A minibinder on the surface of a DUF2384 protein

The surface covered by the binder, on a DUF2384 domain-containing protein from Cytophagaceae, brought together both ends of the target chain, a proline-containing loop and the neighboring helices. It offered a mixture of nonpolar and charged side chains.

Target sequence: MILVCESEQAEGATVSASLPRTNPRSLLQVVSRYREILTSVTQRAAQEDAPTVASFLGLSLTNYYTKRRGELPFTYADVTRLTHRYGTEQERADLQRFFQVRDGLYSWLQNSPIPLVRFRRLLGLQHYRDFSRRGQHPDTWRLYDLEKIGQFLAQVGQV

Starting binder, a helical protein of 65 residues: DEEEEEEEREDLRFLRYMARLLRERRRISLEELERLFRAIFADRSPREYRRYYREFQAIVRRARQ

Computed backbone of the complex, before any changes:
Amino acid sequence: MILVCESEQAEGATVSASLPRTNPRSLLQVVSRYREILTSVTQRAAQEDAPTVASFLGLSLTNYYTKRRGELPFTYADVTRLTHRYGTEQERADLQRFFQVRDGLYSWLQNSPIPLVRFRRLLGLQHYRDFSRRGQHPDTWRLYDLEKIGQFLAQVGQV
Amino acid sequence: DEEEEEEEREDLRFLRYMARLLRERRRISLEELERLFRAIFADRSPREYRRYYREFQAIVRRARQ
């Protein structure tokens, strides 16, 4: 499909028409990178005294172990803190790129030709307001949501 | 209701976008355009899908004339 492609986007277009960080390739890349960063920083943190890590994250020891076992997800705030302390400079930069893409995604979808209803239904949301919250509160995007959107856009040729 | 009206406006805007792509011929083949239509409207009821498909077919006919 030829709806959006890096070679077809004009230089000097409006910000919404030329947001290169929200194309489907960029979206899937930053999601994949986020997962790699999460894996690396949690592994490094696991080498340190667990009460120390839990205290650093503002978590009880029990909640920290629950998250480490995979029974509860680390939040975006948790990952930011872990990456600040245990990440490389490149990992910190890559995490910021992920947040830039996440934070701009709703506006990008609003300005795309694809109907927003398609994305709302893709994510299983019954009401427009549940979907539109992502624009005002980007931390409500689940990582899974971003991945599903990226995969759909790649399928329809938004590579 | 207001959500349904907004969703229909977005669907009609997408159909107008498809018409524009077809007029520019160099951007998309008819096969690619039909695949795009199916991917976007796959989640509609059969009644809605047929309605929009008829509009899509009218767009294709006008462009071929």

All structures and outcomes here were computational predictions, and no affinity was measured. Each mutant was compared with its parent, the best design up to that point. The starting binder could not be placed on the target with confidence.

The mutant with binder Glu10 to Thr and Arg35 to Lys was disfavored by the calculation. The first mutation removed a charge from helix 1 and the second kept one in helix 2. Neither mutant nor parent had a reliable pose from which to read a cause.

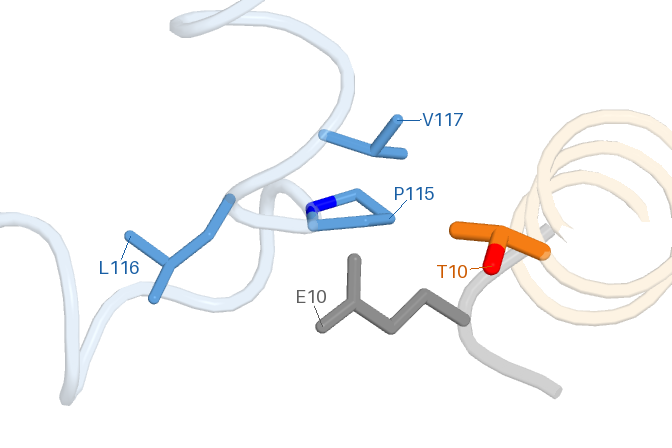
Glu10 to Thr near target Pro115, Leu116 and Val117, with the old side chain gray, the new one orange and target residues blue. Throughout, dashed lines are the polar contacts of just the one model drawn; the discussion ignores those that don't recur across predictions.

With Glu3 to Ala and Tyr17 to Val, both in the binder's first helix, predicted affinity fell. An acid and an aromatic ring gave way to smaller nonpolar groups, and the placement stayed uncertain.

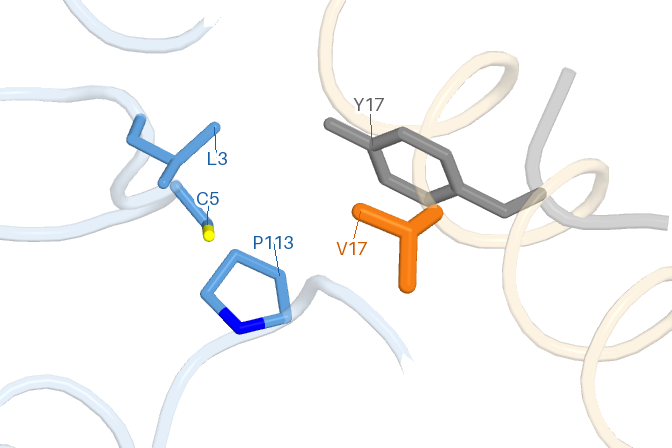
Tyr17 to Val near target Leu3, Cys5 and Pro113.

Pairing Glu3 to Ala with Tyr17 to Asn also lowered predicted affinity. A polar replacement for the ring thus failed to settle the binder, although the shared mutation at position 3 could have caused both losses.

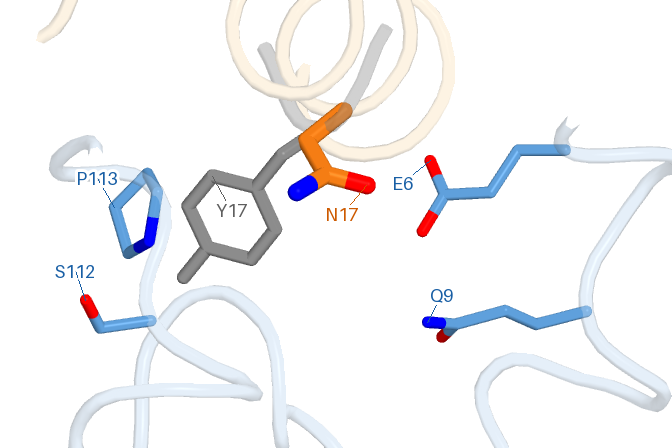
Tyr17 to Asn near target Glu6, Gln9, Ser112 and Pro113, with the old binder laid onto the new pose.

The calculation disfavored Glu7 to Trp, in helix 1, together with Arg27 to Trp, in the following loop. The large rings brought no dependable interface, and the starting binder remained the parent.

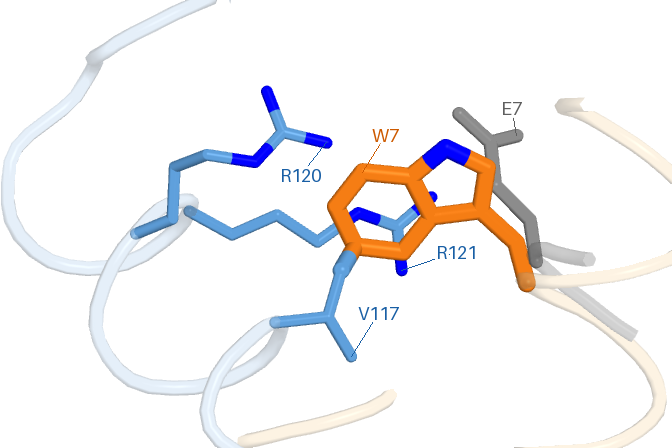
Glu7 to Trp near target Val117, Arg120 and Arg121, with the old binder overlaid on the new pose.

For Glu10 to Gln with Arg27 to Gly, predicted affinity rose, and this mutant became the parent. A credible pose emerged, in which binder Gln10 lay against target Pro115 and Leu116 and hydrogen-bonded to the Leu116 backbone. A neutral amide plausibly suited this nonpolar spot because it is cheaper to strip of water than a carboxylate. Gly27 made no lasting target contact but may have altered the binder's loop, so the credit could not be divided.

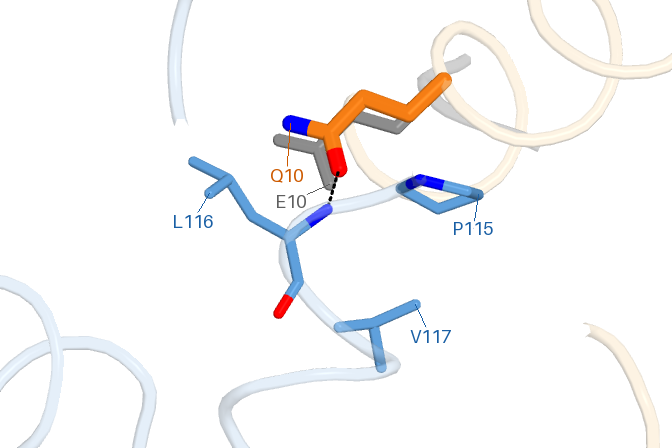
Glu10 to Gln beside target Pro115, Leu116 and Val117.

Glu7 to Gln with Ile40 to Val, the latter in helix 2, was strongly favored by the calculation and was carried forward. Binder Gln7 kept the contact with target Val117 but gave up the glutamate's salt bridge to Arg120. Val40 rested on target Ile114 and Pro115 as the isoleucine had, without its backbone hydrogen bond to Arg118. Lost bonds did not explain a gain, but the pose also shifted, perhaps to a better overall fit.

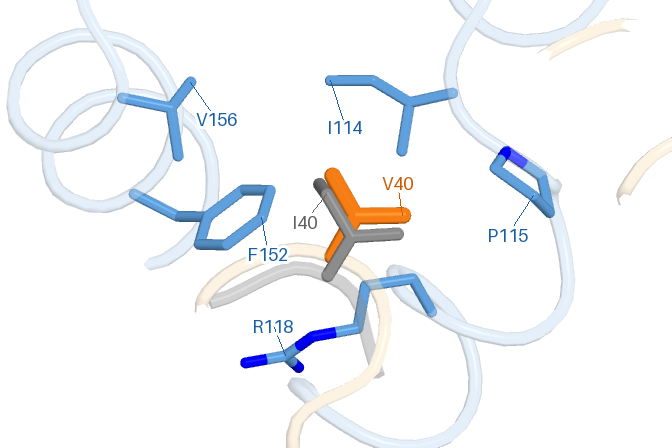
Ile40 to Val among target Ile114, Pro115, Arg118, Phe152 and Val156.

Reverting Gln7 to Glu and Gln10 to Glu made predicted affinity fall sharply. Binder Glu7 regained the salt bridge to target Arg120, and Glu10 kept the bond to the Leu116 backbone. Binder Val40 and Asp43 even gained contacts with target Arg118. The cost may have lain in holding charges against nonpolar surface, or in adding acids to an already acidic helix.

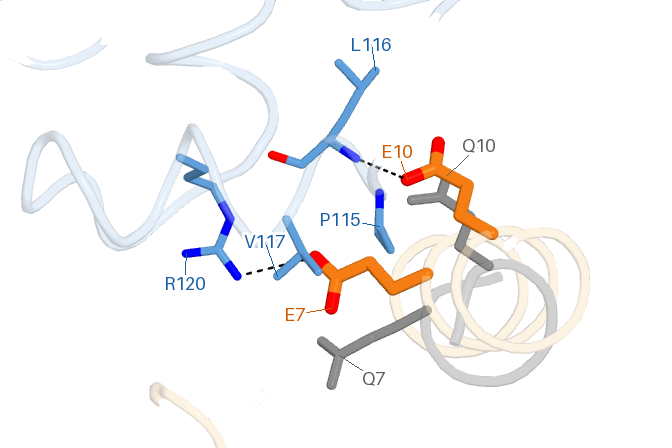
Gln10 to Glu and Gln7 to Glu beside target Pro115, Leu116, Val117 and Arg120.

Gln7 to Glu with Arg26 to Pro was disfavored by the calculation. The salt bridge to target Arg120 returned, while binder loop position 26 stayed clear of the target. Binder Leu36 reached target Val159, and Val40 traded its Ile114 contact for a backbone bond to Arg118. The salt bridge had again accompanied the poorer design, though the proline could have contributed.

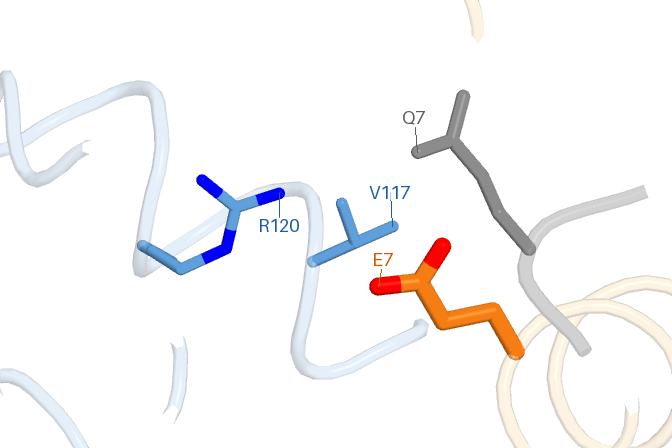
Gln7 to Glu beside target Val117 and Arg120.

Predicted affinity dropped steeply with Tyr17 to Ala and Ala39 to Gly, and the pose became unreliable. In the parent, the binder's Tyr17 ring had covered target Pro113, and the backbone of Ala39 had hydrogen-bonded to target Arg118. Alanine could not supply the ring's broad face, and glycine may have loosened helix 2.

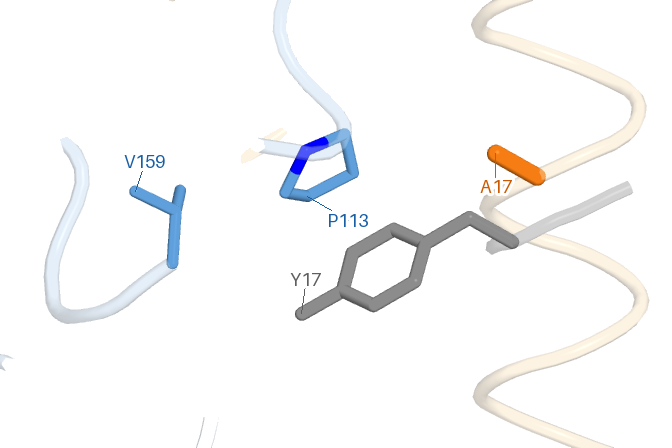
Tyr17 to Ala near target Pro113 and Val159.

The combination of Glu3 to Leu and Leu36 to Met lowered predicted affinity. Binder Glu3 had leaned on target Tyr128, a contact that leucine did not maintain. Met36, in helix 2, kept target Val156 and added Gln158, while binder residues 39 and 40 also gained contacts. Binder Asp43, however, lost its backbone bond to target Arg121. The gains along helix 2 apparently did not repay the losses elsewhere.

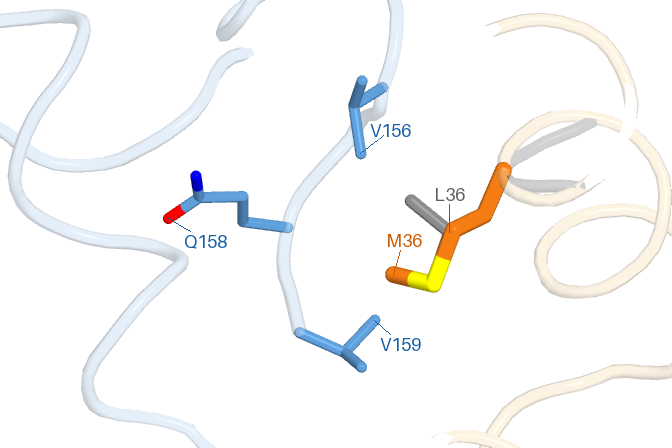
Leu36 to Met near target Val156, Gln158 and Val159, with the old binder laid onto the new pose.

Phe14 to Tyr with Ile28 to Leu was heavily disfavored by the calculation, leaving no trustworthy pose. Binder Phe14, in helix 1, had sat against target Pro113 and Pro115, where an added hydroxyl may have lacked room or a partner. Loop residue Ile28 had made no persistent target contact, though it might have mattered to the fold.

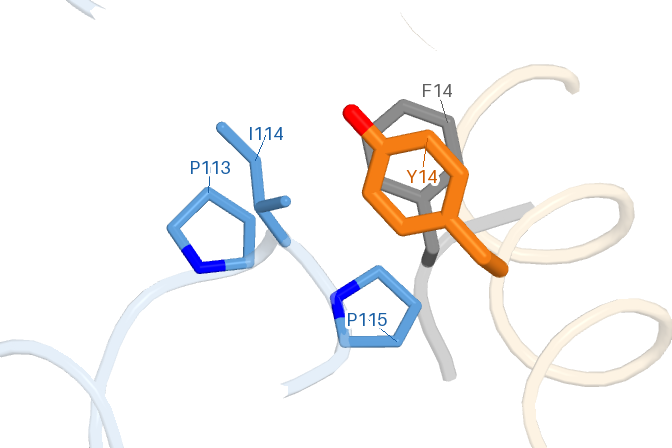
Phe14 to Tyr beside target Pro113, Ile114 and Pro115.

With Tyr17 to Gly and Ala42 to Ser, predicted affinity fell far, and the binder lost its defined placement. Ala42, in a binder loop, had only grazed target Arg118. Removing the ring from target Pro113, and putting glycine in a helix, seemed the likelier cause, since every mutant lacking Tyr17 had fared worse.

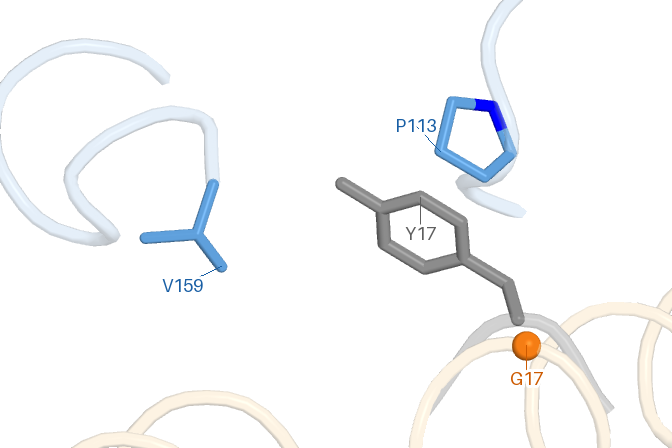
Tyr17 to Gly near target Pro113 and Val159, with the mutant laid onto the parent's pose.

The calculation strongly disfavored Ala39 to Asp with Ala42 to Trp, and no convincing pose survived. Both binder alanines had bordered target Arg118, which might have been expected to welcome an acid. Aspartate forms helices poorly, however, and would have put charge near nonpolar target Phe152 and Val156. The tryptophan may also have been too bulky.

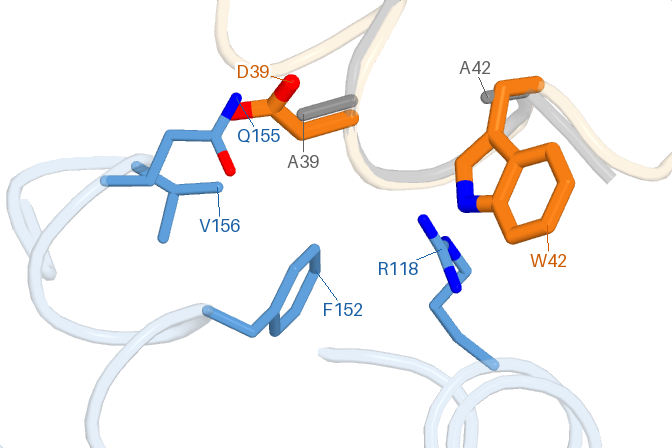
Ala39 to Asp and Ala42 to Trp near target Arg118, Phe152, Gln155 and Val156, with the mutant overlaid on the parent's pose.

Phe14 to Leu with Leu21 to Met caused a large fall in predicted affinity and left the placement uncertain. Binder Leu21, in helix 1, had not engaged the target. Leucine at position 14 kept the nonpolar character but lacked a flat ring to lay against target Pro113 and Pro115. Together with the tyrosine mutant, this suggested a need for both shape and low polarity, though neither mutation was tested alone.

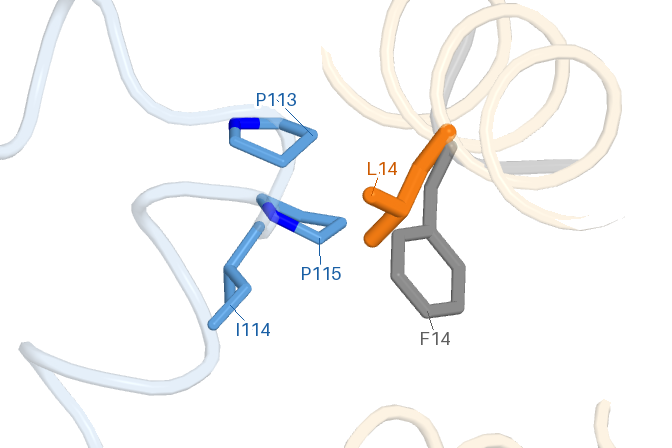
Phe14 to Leu beside target Pro113, Ile114 and Pro115, with the mutant laid onto the parent's pose.

Glu32 to Gln with Ala39 to Leu, both in helix 2, raised predicted affinity greatly and gave the new parent. Binder Glu32 had made no stable contact, whereas Gln32 touched target Val159 and hydrogen-bonded to its backbone. Losing the charge may have eased the approach to this C-terminal residue. Leu39 kept the backbone bond to target Arg118 and reached Gln155 and Val156, filling space that alanine, glycine and aspartate presumably could not cover as well. Binder Tyr17 also gained target Ile2, Arg35 gained Val159, and Val40 recovered its backbone bond to Arg118. Either mutation could have driven the gain.

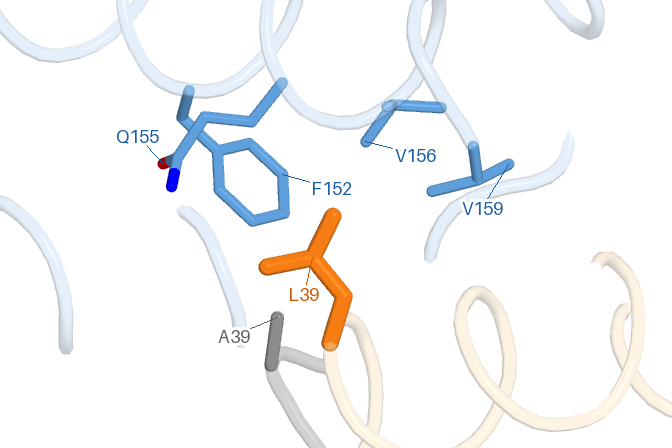
Ala39 to Leu beside target Phe152, Gln155, Val156 and Val159.

Leu36 to Ala with Asp43 to Glu was strongly disfavored by the calculation. Binder Leu36 had brushed target Ile2, Val156 and Val159, and alanine no longer reached Ile2. In the binder loop, Glu43 kept the aspartate's contacts with target Arg121 but left Arg118. Binder Val40 also lost its bond to Arg118, while Phe14 gained target Ile114. A weaker hold around Arg118 and lost nonpolar bulk were both plausible causes.

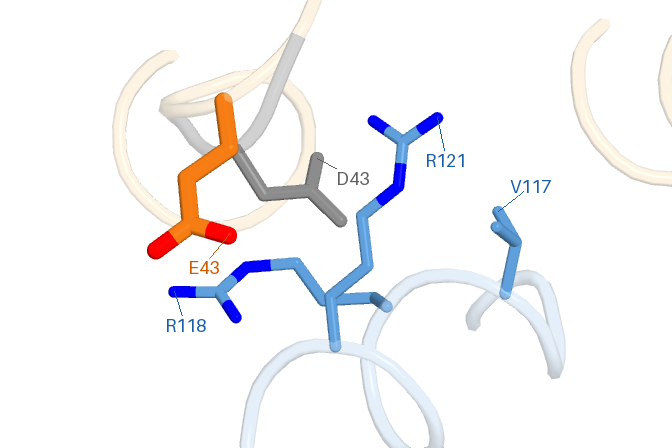
Asp43 to Glu near target Val117, Arg118 and Arg121.

The best design overall carried Glu7 to Gln, Glu10 to Gln, Arg27 to Gly, Glu32 to Gln, Ala39 to Leu and Ile40 to Val. It had a confident modelled interface and a predicted affinity far above that of the start.

Final binder: DEEEEEQERQDLRFLRYMARLLRERRGISLEQLERLFRLVFADRSPREYRRYYREFQAIVRRARQ

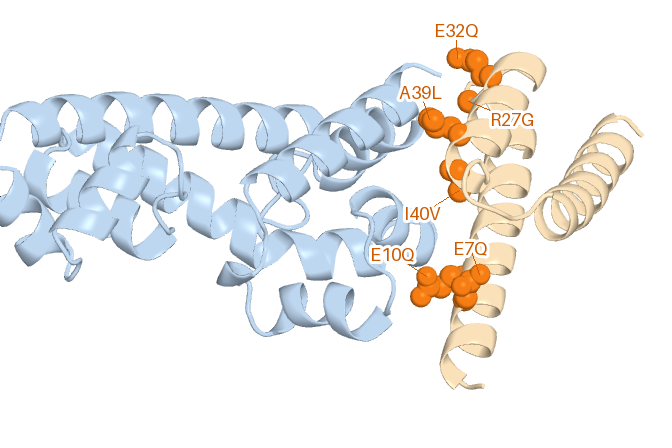
The whole final complex, with the target pale blue, the binder pale orange and side chains that differ from the start as orange spheres.

On this target, the predictions favored nonpolar cover for the loop from Pro113 to Pro115, supplied by binder Phe14, Tyr17 and Val40, and a leucine at binder position 39 against target Gln155 and Val156. They favored neutral amides at binder positions 7, 10 and 32, facing target Val117, Leu116 and Val159, with backbone hydrogen bonds to the latter two. Binder Glu3 at target Tyr128, Leu36 near Val156, and Asp43 at Arg118 and Arg121 appeared worth keeping. Because mutations came in pairs, each preference remained an inference. The predictions weighed against replacing the binder's rings at 14 and 17, placing glycine or aspartate at 39, and restoring acids at 7 and 10, even when a salt bridge to target Arg120 was on offer.